Scientist: The target is a GIY-YIG nuclease superfamily protein from Candidatus Lokiarchaeota: MPLYYVYILKCENIKNGNVSLYTGSTQDLMKRFEQHRKGVGGAKYTRGKKLELVYFETHLTRSDVMKREYEIKSYTSSKKWEIVDEFQKKMEDSKSK

The starting nanobody, numbered sequentially, is: QVQLQESGGGLVQAGGSLRLSCAASGSITSNSIVGWYRQAPGKEREFVAAIILGRYTIYADSVKGRFTISRDNAKNTVYLQMNSLKPEDTAVYYCAVLIFISLNGLYWGQGTQVTVSS

Predicted structure:
Amino acid sequence: MPLYYVYILKCENIKNGNVSLYTGSTQDLMKRFEQHRKGVGGAKYTRGKKLELVYFETHLTRSDVMKREYEIKSYTSSKKWEIVDEFQKKMEDSKSK
Amino acid sequence: QVQLQESGGGLVQAGGSLRLSCAASGSITSNSIVGWYRQAPGKEREFVAAIILGRYTIYADSVKGRFTISRDNAKNTVYLQMNSLKPEDTAVYYCAVLIFISLNGLYWGQGTQVTVSS
């Protein structure tokens, strides 16, 4: 049974320092991150930018991950940063245990 | 910056076993996805197995029940135990790490050849 990921990249424009959040989904997060760095596979927006993977979650079906991706894409920037910050805090807490 | 070096590949008969190692020269934390990929001649690199956040494991369907990914944090090393090997498992195996909240946090090893003969 395949595993689906919804993820958020923090993207920093090298020339002006502007930061944005990119939301996507994939079945292979490492392959997709590589595509974002190279600007291939429909990832032209992230090409040439400083990239960090700052959030992900897993889903068992394509339908569920597509619904979640759509939901996250509809969030305000502030709301997206909230879920990123909460995820980061959970990751920090897990390290200490 | 993380450097990854695979070892443990070689020639083995079908039904045999091999254990691959991936030694990291930089710190690999629990804030990562660590995995193995493989690439046979003329094919795209394909997913084999991963450890997510130091605990949750996932496997490609083609290797479930035969391969086991594990990690030794003290040695900063990731392993792939491959049992019941088949000729179709023949490939170059690559170790990869994607580190969260790290600039351009994806790193690949150089690969190690695994050849399974009949």
């Amino acid at each position: 049974m395949p595993l689906y990921y919804v993820y958020i990249l923090k993207c920093e424009n090298i020339k002006n320092g502007n930061v944005s959040l990119y939301t996507g989904s994939t079945q292979d997060l490492m392959k997709r991150f590589e595509q974002h760095r190279k600007g291939v596979g429909g990832a032209k927006y992230t090409r040439g930018k400083k990239l960090e993977l700052v959030y992900f979650e897993t889903h068992l079906t394509r339908s569920d991950v597509m619904k979640r991706e759509y939901e996250i894409k509809s969030y305000t920037s502030s709301k997206k940063w909230e879920i990123v910050d909460e995820f980061q805090k959970k990751m920090e807490d897990s390290k200490s245990k | 910056q993380v450097q990854l070096q695979e070892s443990g590949g070689g020639l083995v008969q079908a039904g045999g076993s091999l254990r691959l190692s991936c030694a990291a020269s930089g710190s690999i934390t629990s804030n990562s996805i660590v995995g193995w990929y493989r690439q046979a001649p003329g094919k795209e690199r394909e997913f084999v197995a991963a450890i997510i956040l130091g605990r949750y494991t996932i496997y490609a369907d083609s290797v479930k029940g035969r391969f086991t990914i594990s990690r030794d944090n003290a040695k900063n090393t990731v392993y792939l135990q491959m049992n019941s090997l088949k000729p179709e498992d023949t490939a170059v195996y690559y170790c990869a790490v994607l580190i969260f909240i790290s600039l351009n946090g994806l790193y690949w090893g150089q690969g190690t050849q695994v050849t399974v003969s009949s």

Colleague: All structures and binding changes here are computed predictions, unconfirmed by measurement.

Scientist: Binder Leu106, in CDR3, rests against the target's Met30, Phe33, Glu34 and Arg37. Is L106G worth making?

Colleague: Probably not; binding is predicted to fall sharply, and no reliable binding arrangement emerges. Glycine has no side chain, so it presumably leaves that stretch of target helix uncovered.

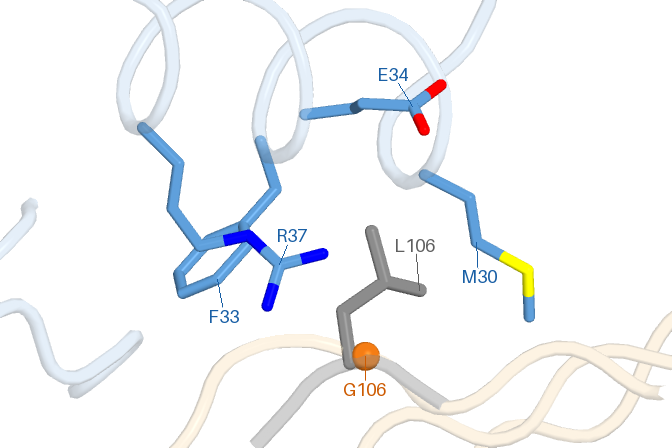
L106G overlaid on the earlier pose beside target Met30, Phe33, Glu34 and Arg37, with the old side chain gray, the new orange and target residues blue. These views use one predicted model apiece and draw its polar contacts as dashes; the description keeps to bonds found in a majority of the models.

Scientist: Binder Leu53, in CDR2, contacts target Phe56 and Met91, while CDR3's Asn104 makes a backbone hydrogen bond with target Leu51. Should L53R/N104F be avoided?

Colleague: Yes, predicted binding drops steeply, with no dependable pose. Arginine may suit those hydrophobic neighbors poorly, but either replacement could be responsible.

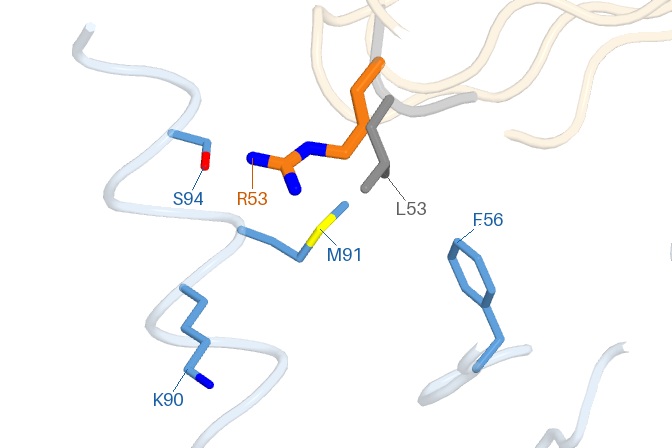
L53R overlaid on the earlier pose, near target Phe56, Lys90, Met91 and Ser94.

Scientist: In CDR1, Asn31 lies against target Met91 and Lys95. Does N31D improve, impair or maintain binding?

Colleague: It likely maintains it, according to the prediction. Aspartate keeps the Met91 contact and forms a salt bridge with Lys95, and binder Arg45 gains one with target Glu34. Exposed charge pairs often yield little because water competes for them. We keep the starting design.

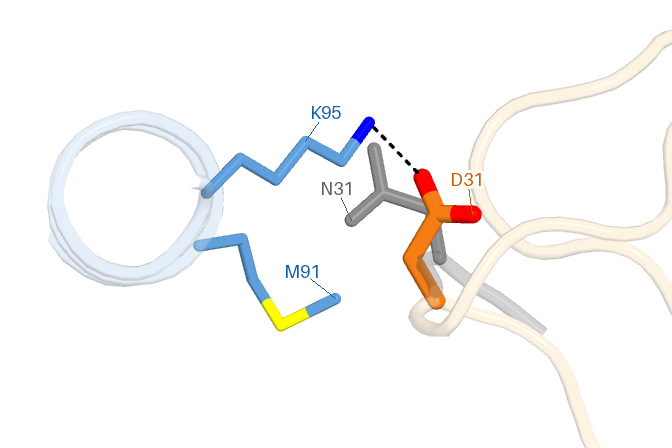
N31D with target Met91 and Lys95.

Scientist: Back to binder Asn104 and its backbone bond with target Leu51. Which binds more tightly, N104D or the starting design?

Colleague: Neither; they look equivalent in the models. The backbone bond survives, and aspartate adds a salt bridge with target Arg37. That may only repay the cost of pulling water off the charges, so Asn104 stays.

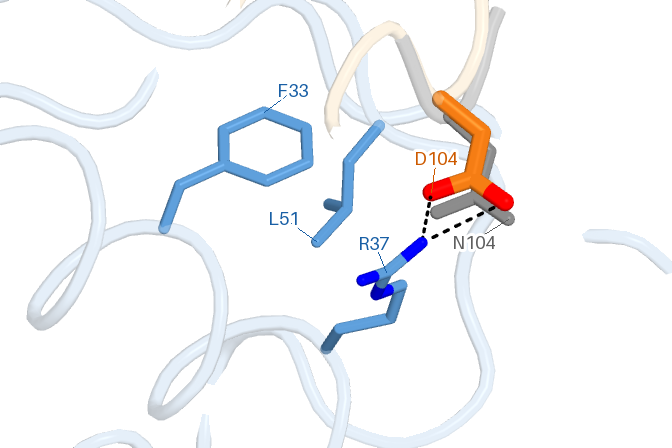
N104D with target Phe33, Arg37 and Leu51.

Scientist: CDR3's Phe100 sits on the target's Leu53 and Phe56. Does F100L make a stronger binder or a weaker one?

Colleague: A much stronger one, by prediction. Leucine keeps both contacts and also reaches target Phe87, while binder Ile33 picks up target Phe56. A smaller, branched side chain probably fits this hydrophobic patch better than a rigid ring. This becomes the best design so far.

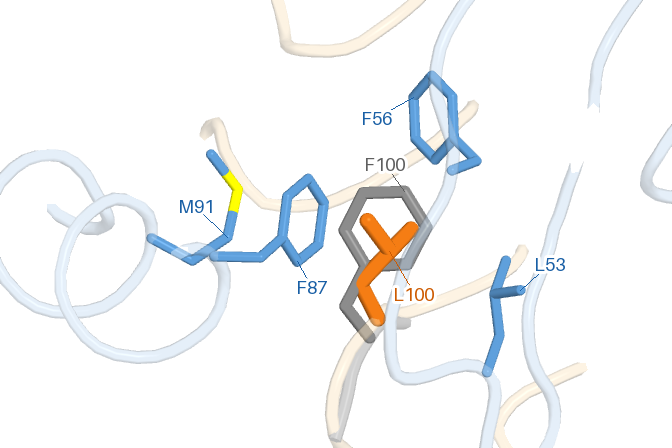
F100L with target Leu53, Phe56, Phe87 and Met91.

Scientist: Gly105 in CDR3 only grazes target Phe33. Would adding G105L be worthwhile?

Colleague: Probably not; a large loss of binding is predicted, without a credible pose. So slight a contact doesn't explain that. Perhaps the loop needs a backbone shape that glycine adopts easily.

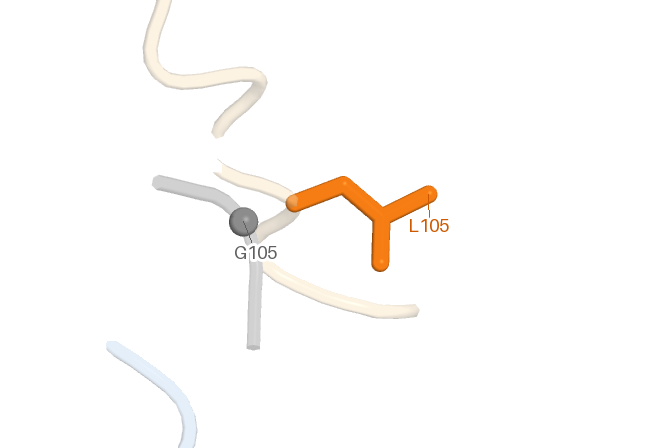
G105L, with no target residue close enough to draw.

Scientist: Binder Leu106 still covers target Met30, Phe33, Glu34 and Arg37, and its backbone now hydrogen-bonds to Arg37. Should we avoid L106Q?

Colleague: In this design, yes. Predicted binding falls heavily, and the complex becomes uncertain. Glutamine has comparable reach but a polar tip, which may weaken the hydrophobic contact more than this design can absorb.

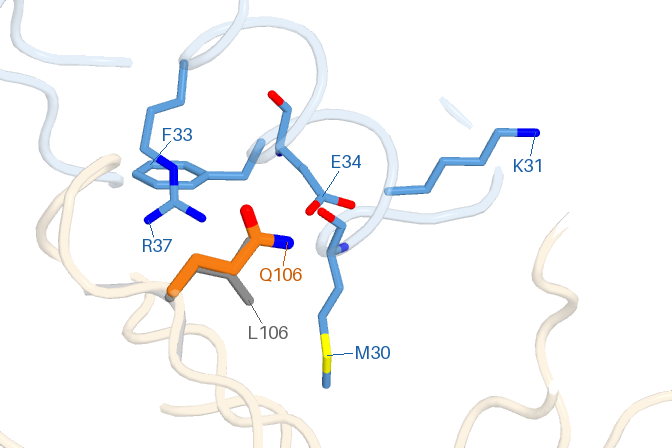
L106Q overlaid on the earlier pose, near target Met30, Lys31, Phe33, Glu34 and Arg37.

Scientist: CDR3's Leu98 nestles among the target's Leu29, Met30, Phe33 and Leu53. What is your estimate for L98A?

Colleague: It likely impairs binding severely; the prediction offers no trustworthy pose. Alanine's methyl group is probably too short to fill the space among those hydrophobic side chains.

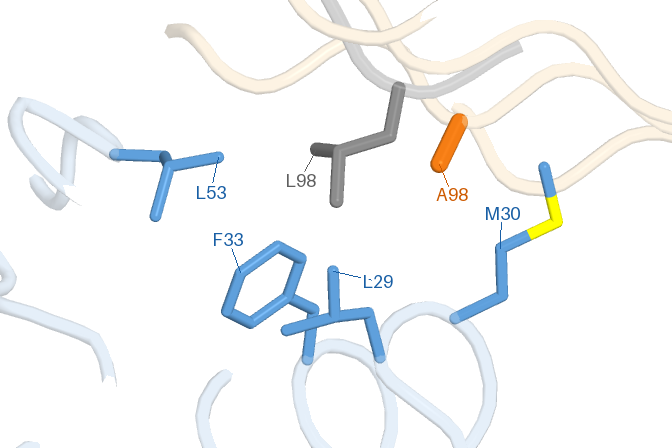
L98A with target Leu29, Met30, Phe33 and Leu53.

Scientist: Ile58, in CDR2, leans on target Leu3. Which binds more tightly, I58V or the best design so far?

Colleague: Neither is predicted to have the edge. Valine only brushes target Pro2, Leu3 and Tyr5, which suggests that close packing here contributes little. We retain isoleucine.

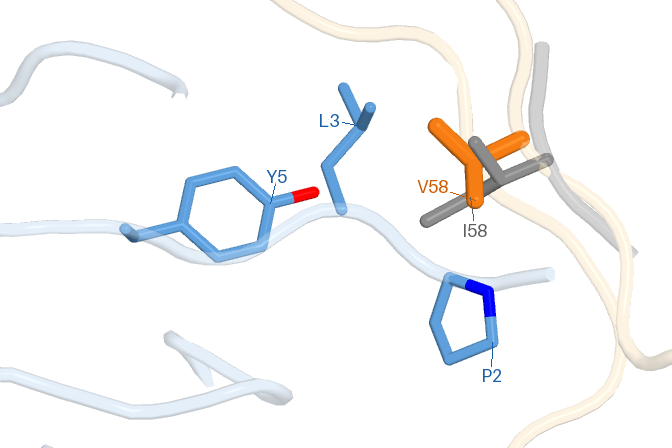
I58V with target Pro2, Leu3 and Tyr5.

Scientist: Consider binder Gly105 again, with its faint touch on target Phe33. Is G105Y stronger or weaker?

Colleague: Far weaker in the prediction, with no convincing pose. Both aliphatic and aromatic side chains fare badly here, consistent with a loop that needs glycine's flexibility or has no room for bulk.

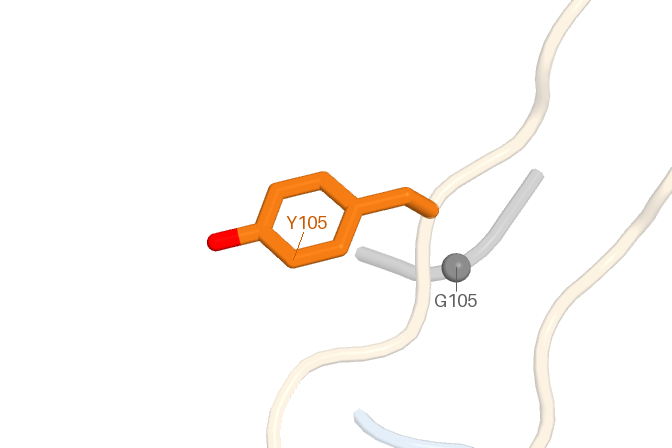
G105Y, with no target residue near enough to show.

Scientist: CDR1's Ile33 contacts target Leu29, Met30 and Phe56, and CDR3's Val97 just skims Met30. Is I33H/V97L worth it?

Colleague: Probably not; expected binding is much poorer, and the binder's placement is unreliable. Histidine brings a polar ring to a hydrophobic patch, while leucine might disturb the base of CDR3. Their effects can't be separated.

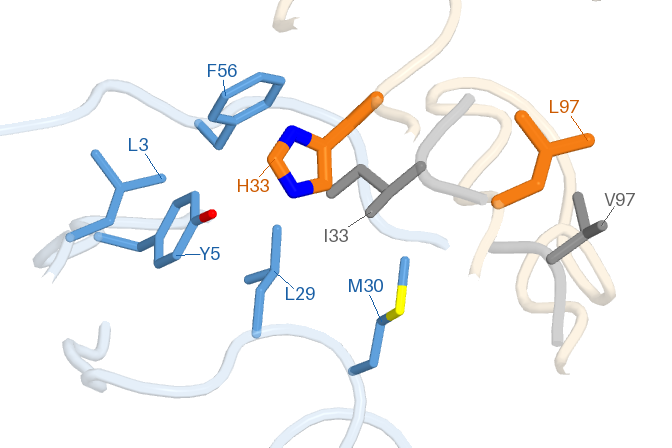
I33H/V97L with target Leu3, Tyr5, Leu29, Met30 and Phe56.

Scientist: With binder Ile33 on that same patch and Ile58 against target Leu3, should I33N/I58D be avoided?

Colleague: Yes, a steep drop is predicted, with no well-defined complex. Both replacements put polar groups against hydrocarbon, which plausibly costs hydration without supplying hydrogen-bond partners. Either could dominate.

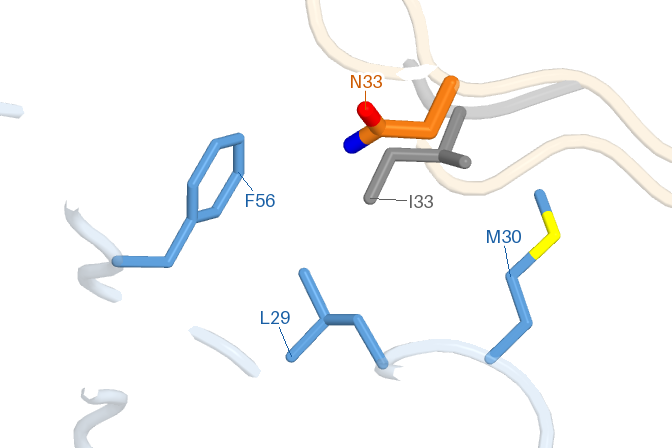
I33N with target Leu29, Met30 and Phe56.

Scientist: Tyr56, in CDR2, has no consistent contact with the target. Would Y56R improve, impair or maintain binding?

Colleague: It likely improves it, the prediction says. Arginine lies against target Leu3 and hydrogen-bonds to target Thr58, although binder Asn104 loses a hydrogen bond to target Leu51's backbone. The long chain and polar tip seem to suit this mixed surface. Y56R joins F100L in the best design so far.

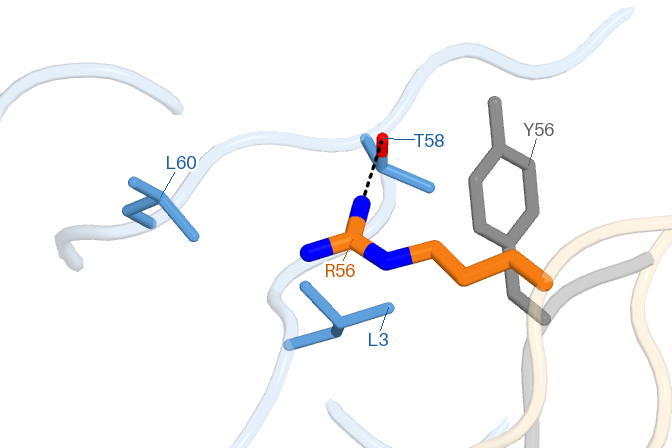
Y56R with target Leu3, Thr58 and Leu60.

Scientist: Binder Ile33 touches target Met30 and Phe56, and binder Leu53 touches target Phe56 and Met91. Which binds more tightly, I33D/L53V or the best design so far?

Colleague: The best design so far, by a wide predicted margin; the variant finds no reliable pose. Aspartate would put charge in a hydrophobic patch, and valine shortens a neighboring contact. Every polar replacement of Ile33 has fared badly, though always alongside another change.

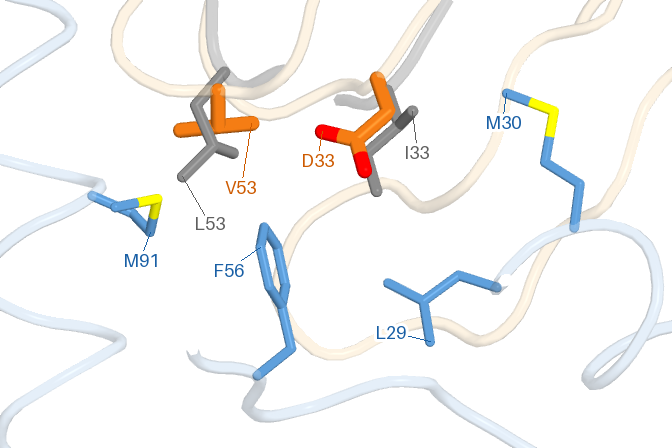
I33D/L53V overlaid on the earlier pose, near target Leu29, Met30, Phe56 and Met91.

Scientist: CDR2's Ile52 meets target Tyr5 and Phe56. Is I52L stronger or weaker?

Colleague: Neither; it is predicted to bind equivalently. Leucine keeps Tyr5 but loses Phe56. Meanwhile binder Leu53 gains target Phe87, and binder Leu98 loses target Leu29. The hydrophobic contacts appear to reshuffle without net benefit, so Ile52 stays.

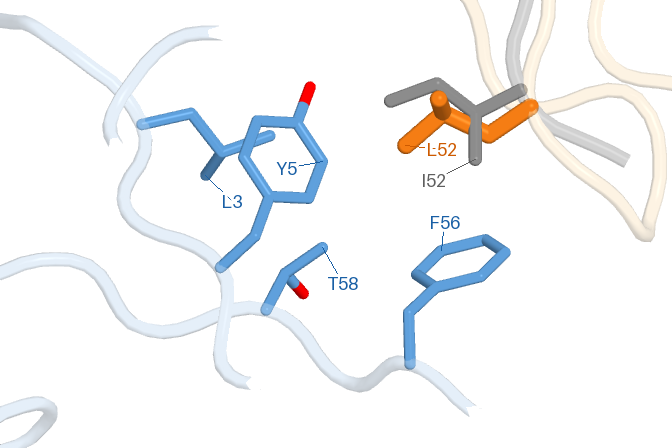
I52L with target Leu3, Tyr5, Phe56 and Thr58.

Scientist: In CDR3, Ile101 has a backbone hydrogen bond with the target's Leu53 and touches its Gln88 and Met91, while Leu103 rests on its Lys50. Is I101F/L103V worth making?

Colleague: Probably, yes. A gain in binding is predicted. Phenylalanine keeps those contacts and adds target Val54 and Phe87, valine still meets Lys50, and binder Asn104 regains its lost bond to target Leu51. The ring's broader coverage is a plausible cause, but neither replacement appears alone. Both are carried forward.

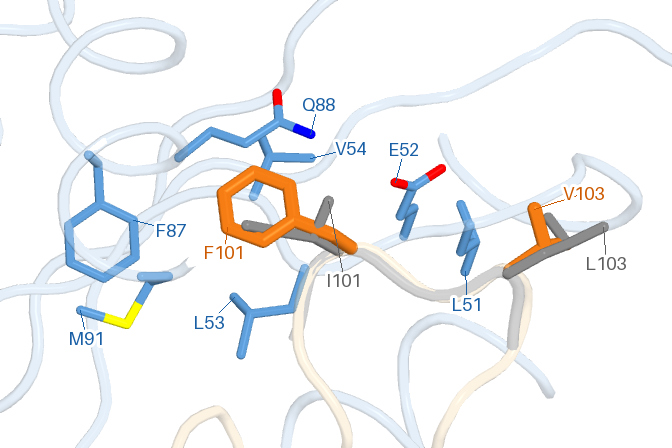
I101F/L103V with target Leu51, Glu52, Leu53, Val54, Phe87, Gln88 and Met91.

Scientist: Binder Val103 now rests on target Lys50, and Leu106 on target Met30, Phe33, Glu34 and Arg37. Should V103R/L106Q be avoided?

Colleague: Not necessarily; the pair is predicted to be neutral. Arginine keeps Lys50 and forms a salt bridge with target Glu12. Glutamine loses Arg37 but keeps the other contacts and hydrogen-bonds to the backbone of Met30 and Glu34. Since L106Q was very damaging earlier, Arg103 or the intervening replacements may compensate. The pair isn't adopted.

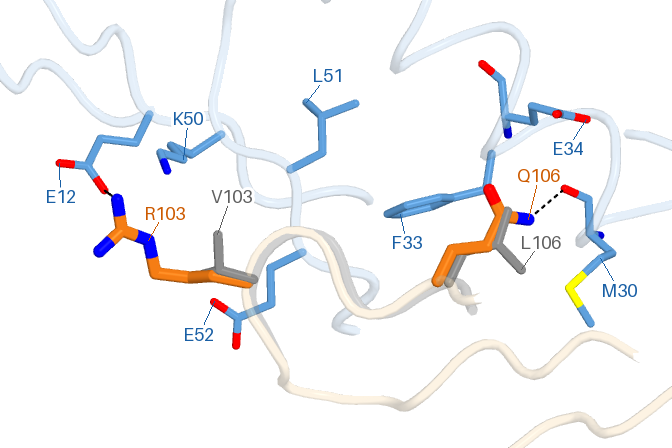
V103R/L106Q with target Glu12, Met30, Phe33, Glu34, Lys50, Leu51 and Glu52.

Scientist: Which design is best overall?

Colleague: The one carrying Y56R/F100L/I101F/L103V, predicted to bind far better than the start, with a confidently modelled interface: QVQLQESGGGLVQAGGSLRLSCAASGSITSNSIVGWYRQAPGKEREFVAAIILGRRTIYADSVKGRFTISRDNAKNTVYLQMNSLKPEDTAVYYCAVLILFSVNGLYWGQGTQVTVSS

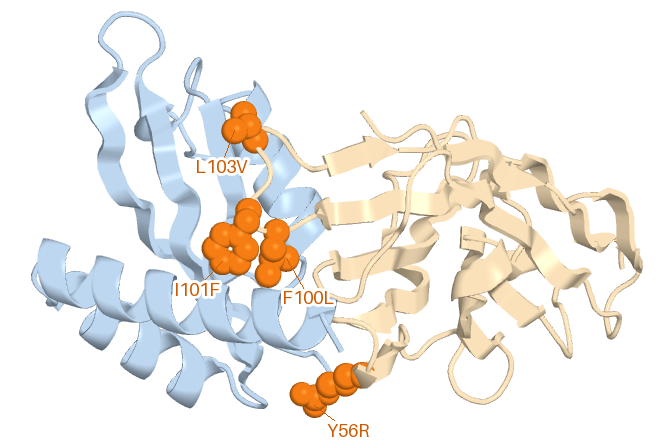
The final complex, with the target pale blue, the binder pale orange and side chains that differ from the start as orange spheres.

Scientist: So what does this target want from a binder?

Colleague: The predictions favor well-fitted hydrophobic side chains over the target's Leu29, Met30, Phe33, Leu53, Phe56, Phe87 and Met91. On the binder, that means leucine at 98, 100 and 106, and probably Ile33, Leu53 and Phe101, though evidence for those three comes from paired replacements.

Around that core, the models favor binder Arg56 reaching target Thr58, and they retain backbone bonds from binder 101 and 104 to the target's strand at Leu53 and Leu51. In the framework, Tyr37 hydrogen-bonds to target Asp28 and Glu44 pairs with target Lys31, though neither is varied. Binder positions 52 and 58 accept similar aliphatic residues, while added salt bridges at 31 and 104 bring no predicted gain.

The predictions argue against shrinking binder Leu98 or Leu106, adding bulk at Gly105 and, more tentatively, putting polar residues at 33 or 53. Glutamine at 106 is risky, tolerated only in the later design that also carries Arg103.